# Editing an antibody Fv against the sensor protein TorS

The antibody covers a helical surface of TorS, a sensor protein from Oceanospirillales. Leucines, a phenylalanine, a methionine and a tyrosine form a nonpolar patch there, bordered by serines, an asparagine and charged side chains.

Target sequence, possibly a single domain: MEPVDFSVLDEFKELMGDEGEDEVRDLVALYLEDGPVQLEAMRSSLSSGDVETLKRAAHSFKSSCGNIGAIRLQGTCSELEQKAASGELGADCQTLITQAESSFAEVKAALGSYLAS

Starting Fv: VH: DVQLQESGPSLVKPSQTLSLTCSVTGDDSDEMFKSWIRKFPGNRLEYMGFVTYLGLTFYNPSLKSRISITRDTSKNQYYLDLNSVTTEDTATYYCANGLTSYWGQGTLVTVSA VL: DIVLTQSPATLSVTPGNSVSLSCRASQSVSNKLHWYQQKSHESPRLLIKYASTLASGIPSRFSGSGSGTDFTLSINSVETEDFGMYFCQQDKTAPLTFGGGTKLEIK

Predicted structure:
Amino acid sequence: MEPVDFSVLDEFKELMGDEGEDEVRDLVALYLEDGPVQLEAMRSSLSSGDVETLKRAAHSFKSSCGNIGAIRLQGTCSELEQKAASGELGADCQTLITQAESSFAEVKAALGSYLAS
Amino acid sequence: DVQLQESGPSLVKPSQTLSLTCSVTGDDSDEMFKSWIRKFPGNRLEYMGFVTYLGLTFYNPSLKSRISITRDTSKNQYYLDLNSVTTEDTATYYCANGLTSYWGQGTLVTVSA
Amino acid sequence: DIVLTQSPATLSVTPGNSVSLSCRASQSVSNKLHWYQQKSHESPRLLIKYASTLASGIPSRFSGSGSGTDFTLSINSVETEDFGMYFCQQDKTAPLTFGGGTKLEIK
Repeated sequence: MEPVDFSVLDEFKELMGDEGEDEVRDLVALYLEDGPVQLEAMRSSLSSGDVETLKRAAHSFKSSCGNIGAIRLQGTCSELEQKAASGELGADCQTLITQAESSFAEVKAALGSYLAS
Repeated sequence: DVQLQESGPSLVKPSQTLSLTCSVTGDDSDEMFKSWIRKFPGNRLEYMGFVTYLGLTFYNPSLKSRISITRDTSKNQYYLDLNSVTTEDTATYYCANGLTSYWGQGTLVTVSA
Repeated sequence: DIVLTQSPATLSVTPGNSVSLSCRASQSVSNKLHWYQQKSHESPRLLIKYASTLASGIPSRFSGSGSGTDFTLSINSVETEDFGMYFCQQDKTAPLTFGGGTKLEIK
């Protein structure tokens, strides 16, 4: 599975017409700014046992991944949200956060290539 | 399973700002856009604009700089502000998930002295 | 802005008969044309997306056809619950626009 389904961004660009290139660049910039914030919130909330913050951060990142077409990372965030909602803050959550960090690096690289083309 | 509910005043005076809230329940992460649409007396529909989860906006040029659409992700709410209203802004206002995929119940707003 | 023109404005039909509603676009919208139903005091409900794809939960008596500039919504064997307003809408290019509607009423 590719880290990003670029049909999402392509369709957004088409919808926005002449502004499409600039709007896609703005959307990606917002996403790349948000990602590290949510990943840090996930790590710190797991470490402190803060179920509500972990759930909120996972939900937020799931939503922003959907905006970009980052479908694999979106799936990881969904799984993490479900575990936080059930109160399961064990090793599985740590594994999912590590996977999310790795996937975000791949998404960032893919988005960089997309914007350069 | 997504539900949307509009709330706000039903009566606004000319020249004031119309402010509405859309409250969303359920998992809305599959939809990039949250939209505002209005239906005038006589059944004419006008797409007003959208905001994305990350805060990027589009506004219909017909509304110029009078419109603002914002969000509060912690409350899962989206907002419409329409400045300097006139009686011609009397309409039923809907919020929608996606561009126009699923609509809220709608709220009638009357602009009258 | 892309203008969508719906015809007829009003269509009277006896339940059990079939009808077709027209939507014409001022320029091509390819297949990015969608159909909505709105009954009195209800919000619009998506019927057909992308010209011809039936939305989830919509009865198979509804169908859509067309591409580019000319589109048709068909209802086979109209039922009493089908009476109301029908709108087409395009999302090919912002701003999104709607047709003026067709009122489907009992004959």

All structures and outcomes here come from computation, and none from experiment. Binder residues are marked HC (heavy chain) or LC (light chain), and unmarked residues belong to TorS. Numbering runs sequentially along each chain.

## HC L54I, HC L56N and LC A94N

Q: How do an isoleucine and two asparagines fare at these nonpolar positions?

A: Predicted affinity is far lower. HC Ile54 loses the leucine's reach to Tyr31, Asp34 and Ser64, while HC Asn56 trades packing against Phe12, Leu27 and Leu30 for a hydrogen bond to Glu23. LC Asn94 stays against Leu15. Lost nonpolar contact is a likely cause, though no single edit can be blamed.

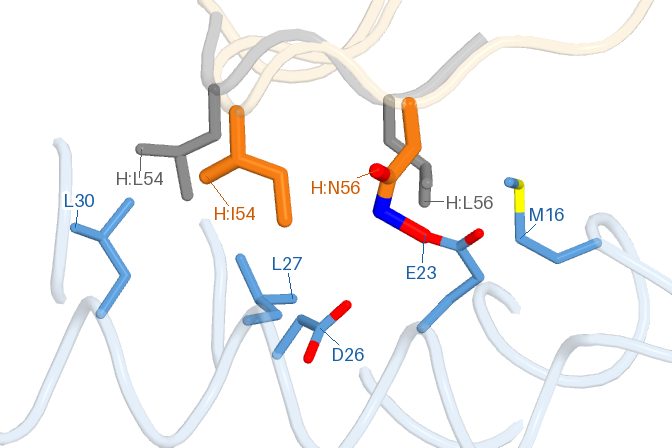
HC L54I and HC L56N near Glu23, Leu27 and Leu30, with old side chains gray, new ones orange and target residues blue. Dashes in these pictures mark polar contacts in a single prediction; the text follows the consensus of the predictions, so the two can differ.

## HC S29P, HC L54N and HC L99F

Q: What follows from editing all three heavy-chain loops?

A: The variant comes out far behind the start in the prediction. HC Asn54 retains only Leu30, HC Phe99 loses Leu15, and HC Pro29 no longer sits against Lys62. The binder also shifts position, plausibly because several anchors loosen together.

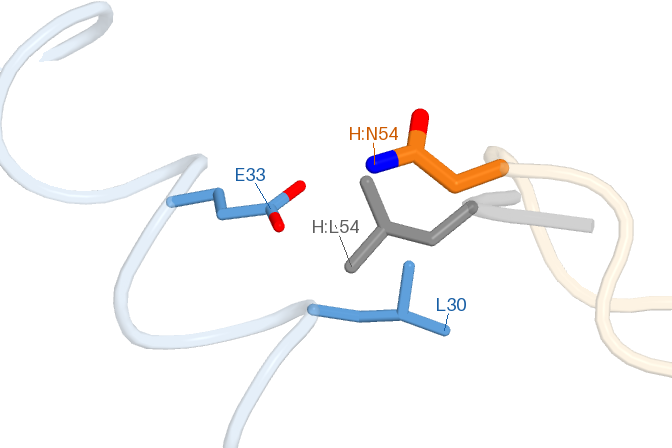
HC L54N with the target's Leu30 and Glu33.

## HC D27N

Q: Does removing this negative charge matter?

A: Predicted affinity is about the same, so the starting design stays. HC Asp27 forms a salt bridge with Lys62, whereas the neutral asparagine makes no lasting contact. The bridge apparently contributes little.

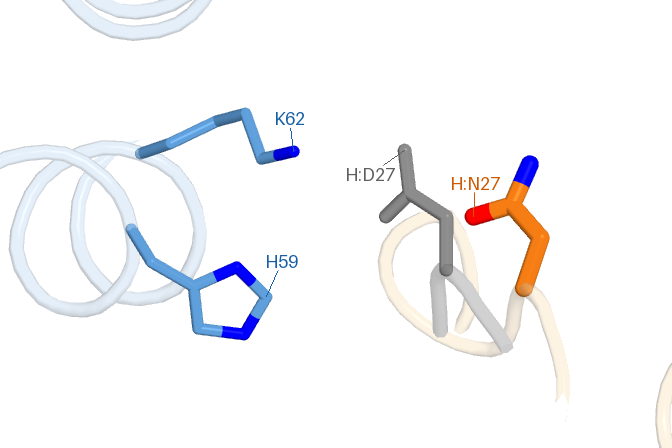
HC D27N with the target's His59 and Lys62.

## LC L96V

Q: What does a shorter side chain do here?

A: The edit is expected to enhance affinity and is carried forward. LC Leu96 only grazes Leu15, and valine has no consistent contact with TorS, so the contacts leave the gain unexplained.

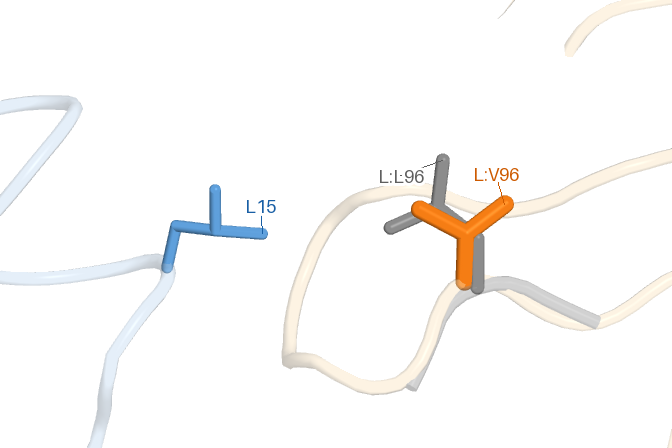
LC L96V with the target's Leu15.

## HC E31D, HC Y53F and LC V29I

Q: How do three conservative edits compare with the best design so far?

A: They score about level with it and are not kept. HC Phe53 gives up the tyrosine's hydrogen bond to Ser60 but still lies against Ser60 and Ser63, suggesting that the hydroxyl is dispensable. HC residue 31 brushes Asn67 in either form, and LC residue 29 stays off the target.

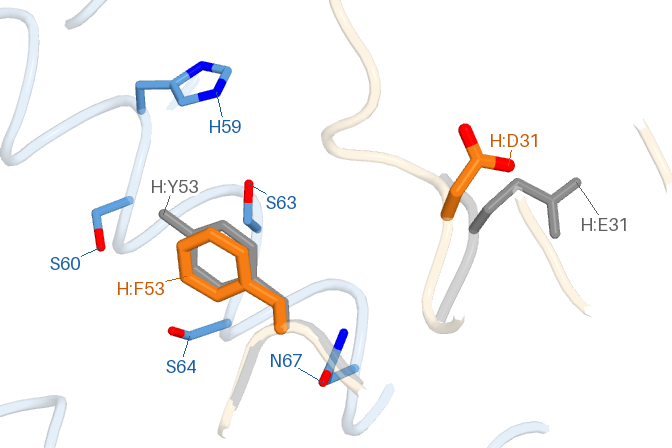
HC Y53F and HC E31D with Ser60, Ser63 and Asn67.

## HC S29A, HC Y53V and HC L54F

Q: What happens when two side chains shrink and another gains a ring?

A: This variant scores far below the best design so far. HC Val53 loses the tyrosine's hydrogen bonds and only skims Ser63 and Asn67. HC Phe54 keeps much of the leucine's packing but loses Asp34 and a backbone hydrogen bond to Asn67, while HC Ala29 lets go of Lys62. A poorer fit of the CDR-H2 loop may be responsible.

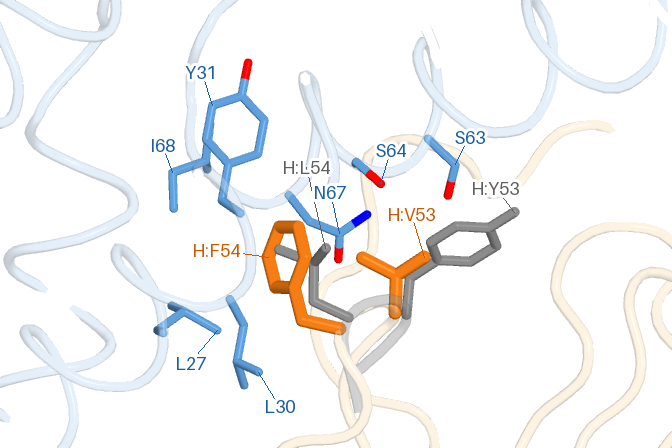
HC L54F and HC Y53V among Leu27, Leu30, Tyr31, Ser63 and Asn67.

## LC P95N

Q: Does replacing this CDR-L3 proline change anything?

A: The prediction hardly moves, and the edit is set aside. Neither residue engages TorS. Elsewhere, HC Tyr53 gains contact with Ser64, while HC Phe50 loses Phe12.

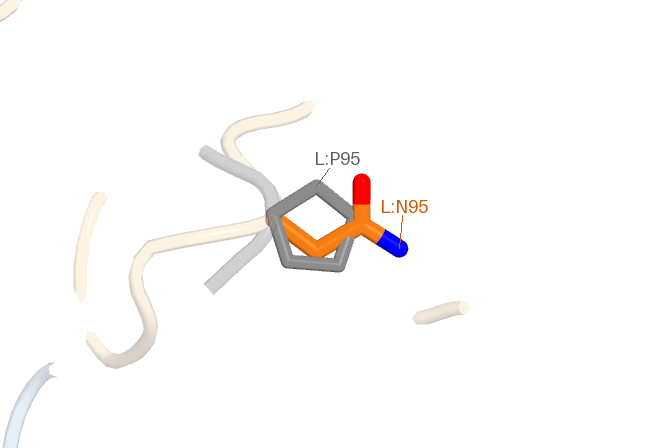
LC P95N, with no target residue close enough to draw.

## HC T52V, HC Y53F and HC S101N

Q: What comes of replacing three hydroxyl-bearing residues?

A: Predicted affinity is higher, and all three edits are kept. HC Val52 rests against Asn67, which threonine only grazes. HC Phe53 loses the hydrogen bond to Ser60 but preserves the ring's packing, and HC residue 101 remains out of contact. A less polar CDR-H2 may fit better, but the edits' separate shares are unknown.

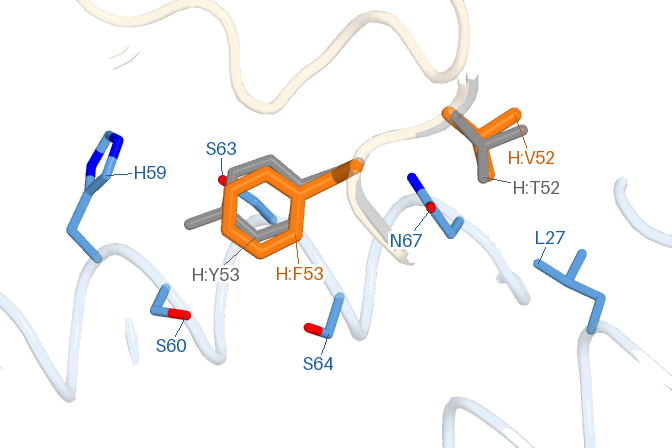
HC Y53F and HC T52V with Leu27, Ser60, Ser63 and Asn67.

## LC V29I

Q: What does one extra carbon in CDR-L1 do by itself?

A: It leaves predicted affinity essentially unchanged and is dropped. That fits a position where neither valine nor isoleucine holds a contact with TorS.

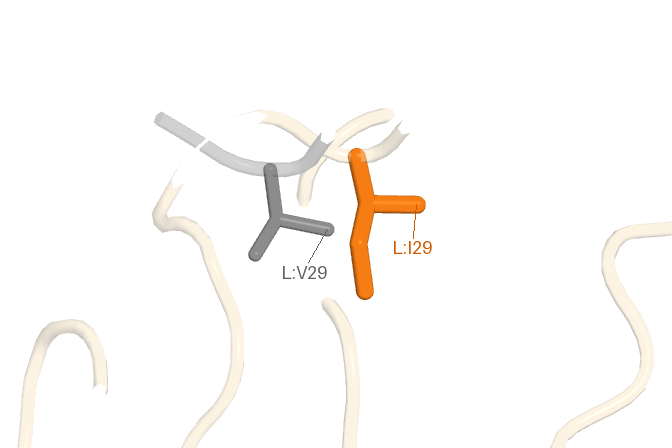
LC V29I, with no target residue within drawing range.

## HC E31D and LC P95N

Q: How do these two previously tried edits behave as a pair?

A: Together they come out ahead in the prediction and join the best design so far. Neither position contacts TorS steadily, and LC Lys92 even loses its salt bridge to Glu14, so the contacts offer no explanation. Each edit appears in an earlier neutral variant, which suggests that their effect depends on the surrounding sequence.

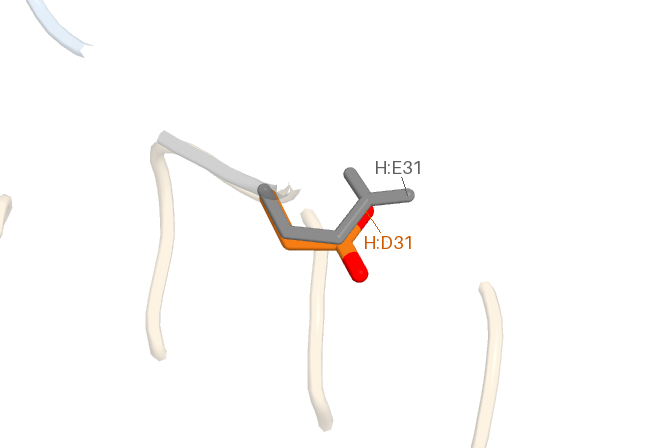
HC E31D, with no target residue near enough to show.

## HC F33I and HC L54Y

Q: What if one position loses an aromatic ring and another gains one?

A: The pair is expected to reduce affinity sharply. HC Ile33 loses Phe12 and scarcely reaches Leu15. HC Tyr54 hydrogen-bonds to Asp34 and Ser64 but gives up Leu27 and Asn67. The new polar bonds seem unable to repay the lost packing.

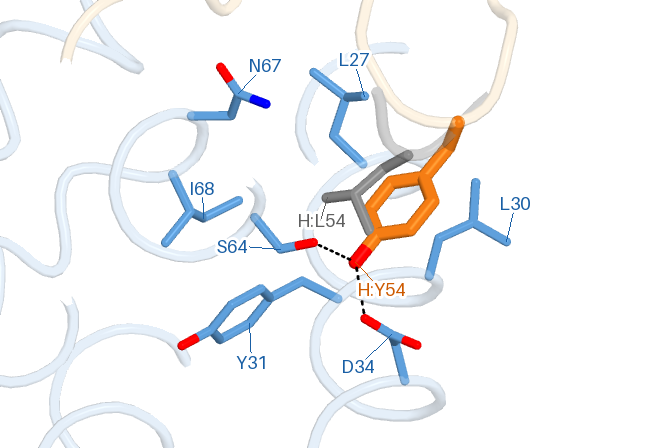
HC L54Y with Leu27, Leu30, Tyr31, Asp34 and Ser64.

## HC F53L and HC L56E

Q: How does CDR-H2 take a leucine and a glutamate?

A: The variant falls far behind in the prediction. HC Glu56 loses the leucine's contact with Phe12 and brings a negative charge close to Glu23 and Asp26, which probably repel it. HC Leu53 loses Ser60 and the backbone hydrogen bond to Asn67, so both edits may contribute.

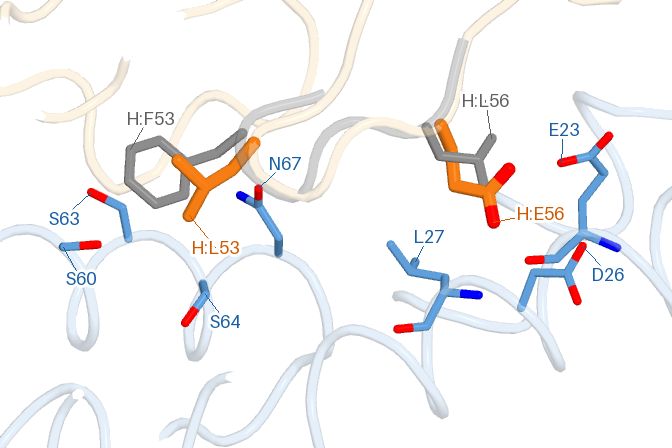
HC L56E and HC F53L with Glu23, Asp26, Ser60 and Asn67.

## HC D27E, HC D30N and HC L54R

Q: What is the effect of rearranging the heavy chain's charges?

A: Predicted affinity is much lower. HC Arg54 forms a salt bridge with Asp34 but forfeits the leucine's packing, including Leu27, Leu30 and Tyr31. HC Glu27 loses the bridge to Lys62, and HC Asn30 makes only glancing contacts. Since losing that bridge costs little in HC D27N, the arginine is the likeliest cause, though it is not tested alone.

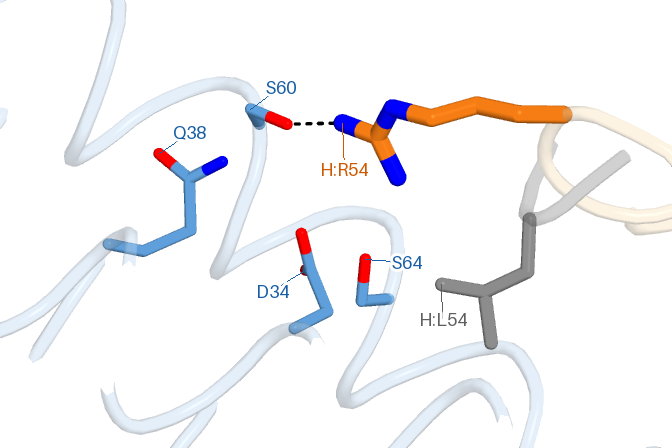
HC L54R with Asp34, Gln38, Ser60 and Ser64.

## HC V52T, HC F53Y and LC N95P

Q: What happens when three positions return to their starting residues?

A: The result scores far below the best design so far. HC Tyr53 regains its hydrogen bond to Ser60 and LC Lys92 its bridge to Glu14, while HC Leu56 loses Glu23 and Asp26. Contacts at HC residue 52 and LC residue 95 are unchanged. These modest differences do not account for so large a drop.

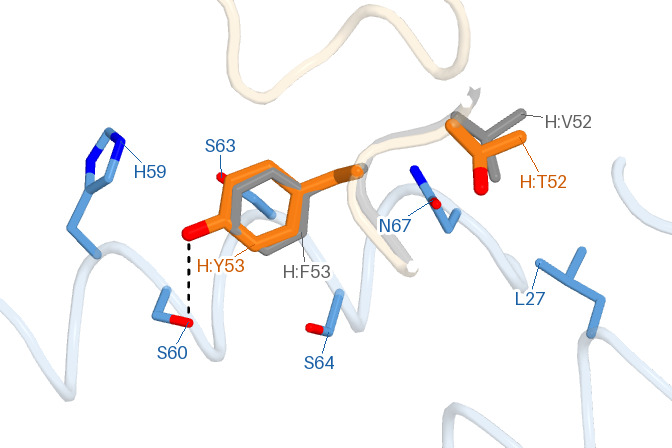
HC F53Y and HC V52T with Leu27, Ser60, Ser63 and Asn67.

## HC F53W and LC T93K

Q: How do a larger ring and an added lysine fare?

A: The prediction is roughly a tie, and neither edit is kept. HC Trp53 adds contacts with His59 and Ser64 and hydrogen-bonds to Ser60, while LC Lys93 only brushes the area around Leu15. There seems to be room for a larger ring, without evident benefit.

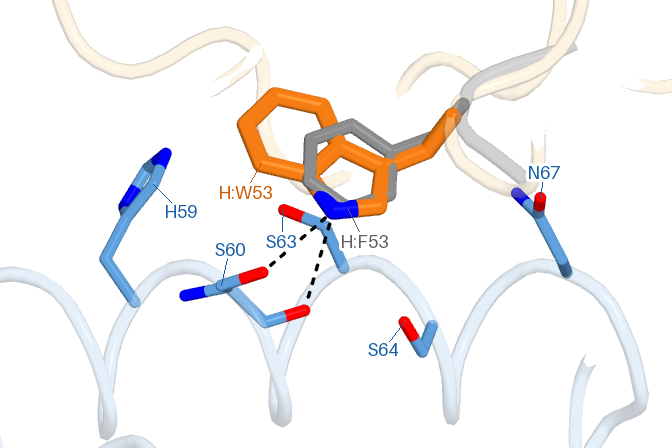
HC F53W with His59, Ser60, Ser63, Ser64 and Asn67.

## The resulting design

The best design overall carries HC E31D, HC T52V, HC Y53F, HC S101N, LC P95N and LC L96V. Its predicted affinity is far higher than the start's, and its interface is modelled with confidence.

Final Fv: VH: DVQLQESGPSLVKPSQTLSLTCSVTGDDSDDMFKSWIRKFPGNRLEYMGFVVFLGLTFYNPSLKSRISITRDTSKNQYYLDLNSVTTEDTATYYCANGLTNYWGQGTLVTVSA VL: DIVLTQSPATLSVTPGNSVSLSCRASQSVSNKLHWYQQKSHESPRLLIKYASTLASGIPSRFSGSGSGTDFTLSINSVETEDFGMYFCQQDKTANVTFGGGTKLEIK

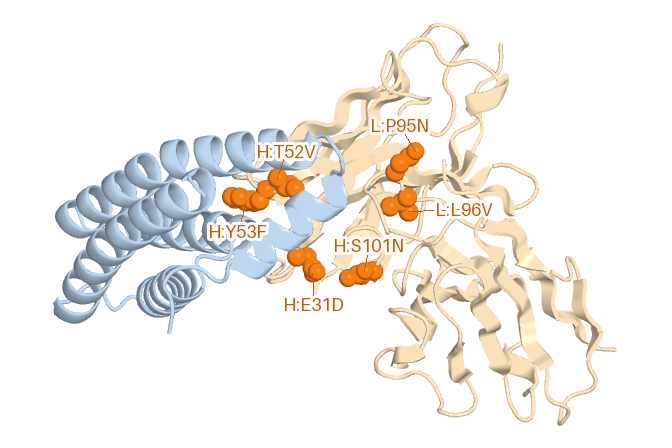
The final complex, with TorS pale blue, the binder pale orange and side chains that differ from the start as orange spheres.

## What TorS wants from a binder

The predictions favor a largely nonpolar CDR-H2. Leucine suits HC position 54, against Leu27, Leu30 and Tyr31, and HC position 56, against Phe12 and Leu27. At HC position 53 they favor an aromatic ring over Ser60 and Ser63, and phenylalanine suffices. Backbone hydrogen bonds link this loop to Asn67.

Around it, HC Met32, HC Phe33, HC Phe50, HC Phe58 and HC Leu99 cover Phe12, Leu15 and Met16 with nonpolar side chains, and LC Ala94 bonds to the Leu15 backbone. Residues without steady target contact can matter too, as LC Val96 shows.

The predictions disfavor variants that replace either CDR-H2 leucine or remove the ring at HC position 33 or 53, although these edits are only tested in combination. They also argue against placing negative charge beside Glu23 and Asp26, and against trading nonpolar packing for an extra hydrogen bond or salt bridge.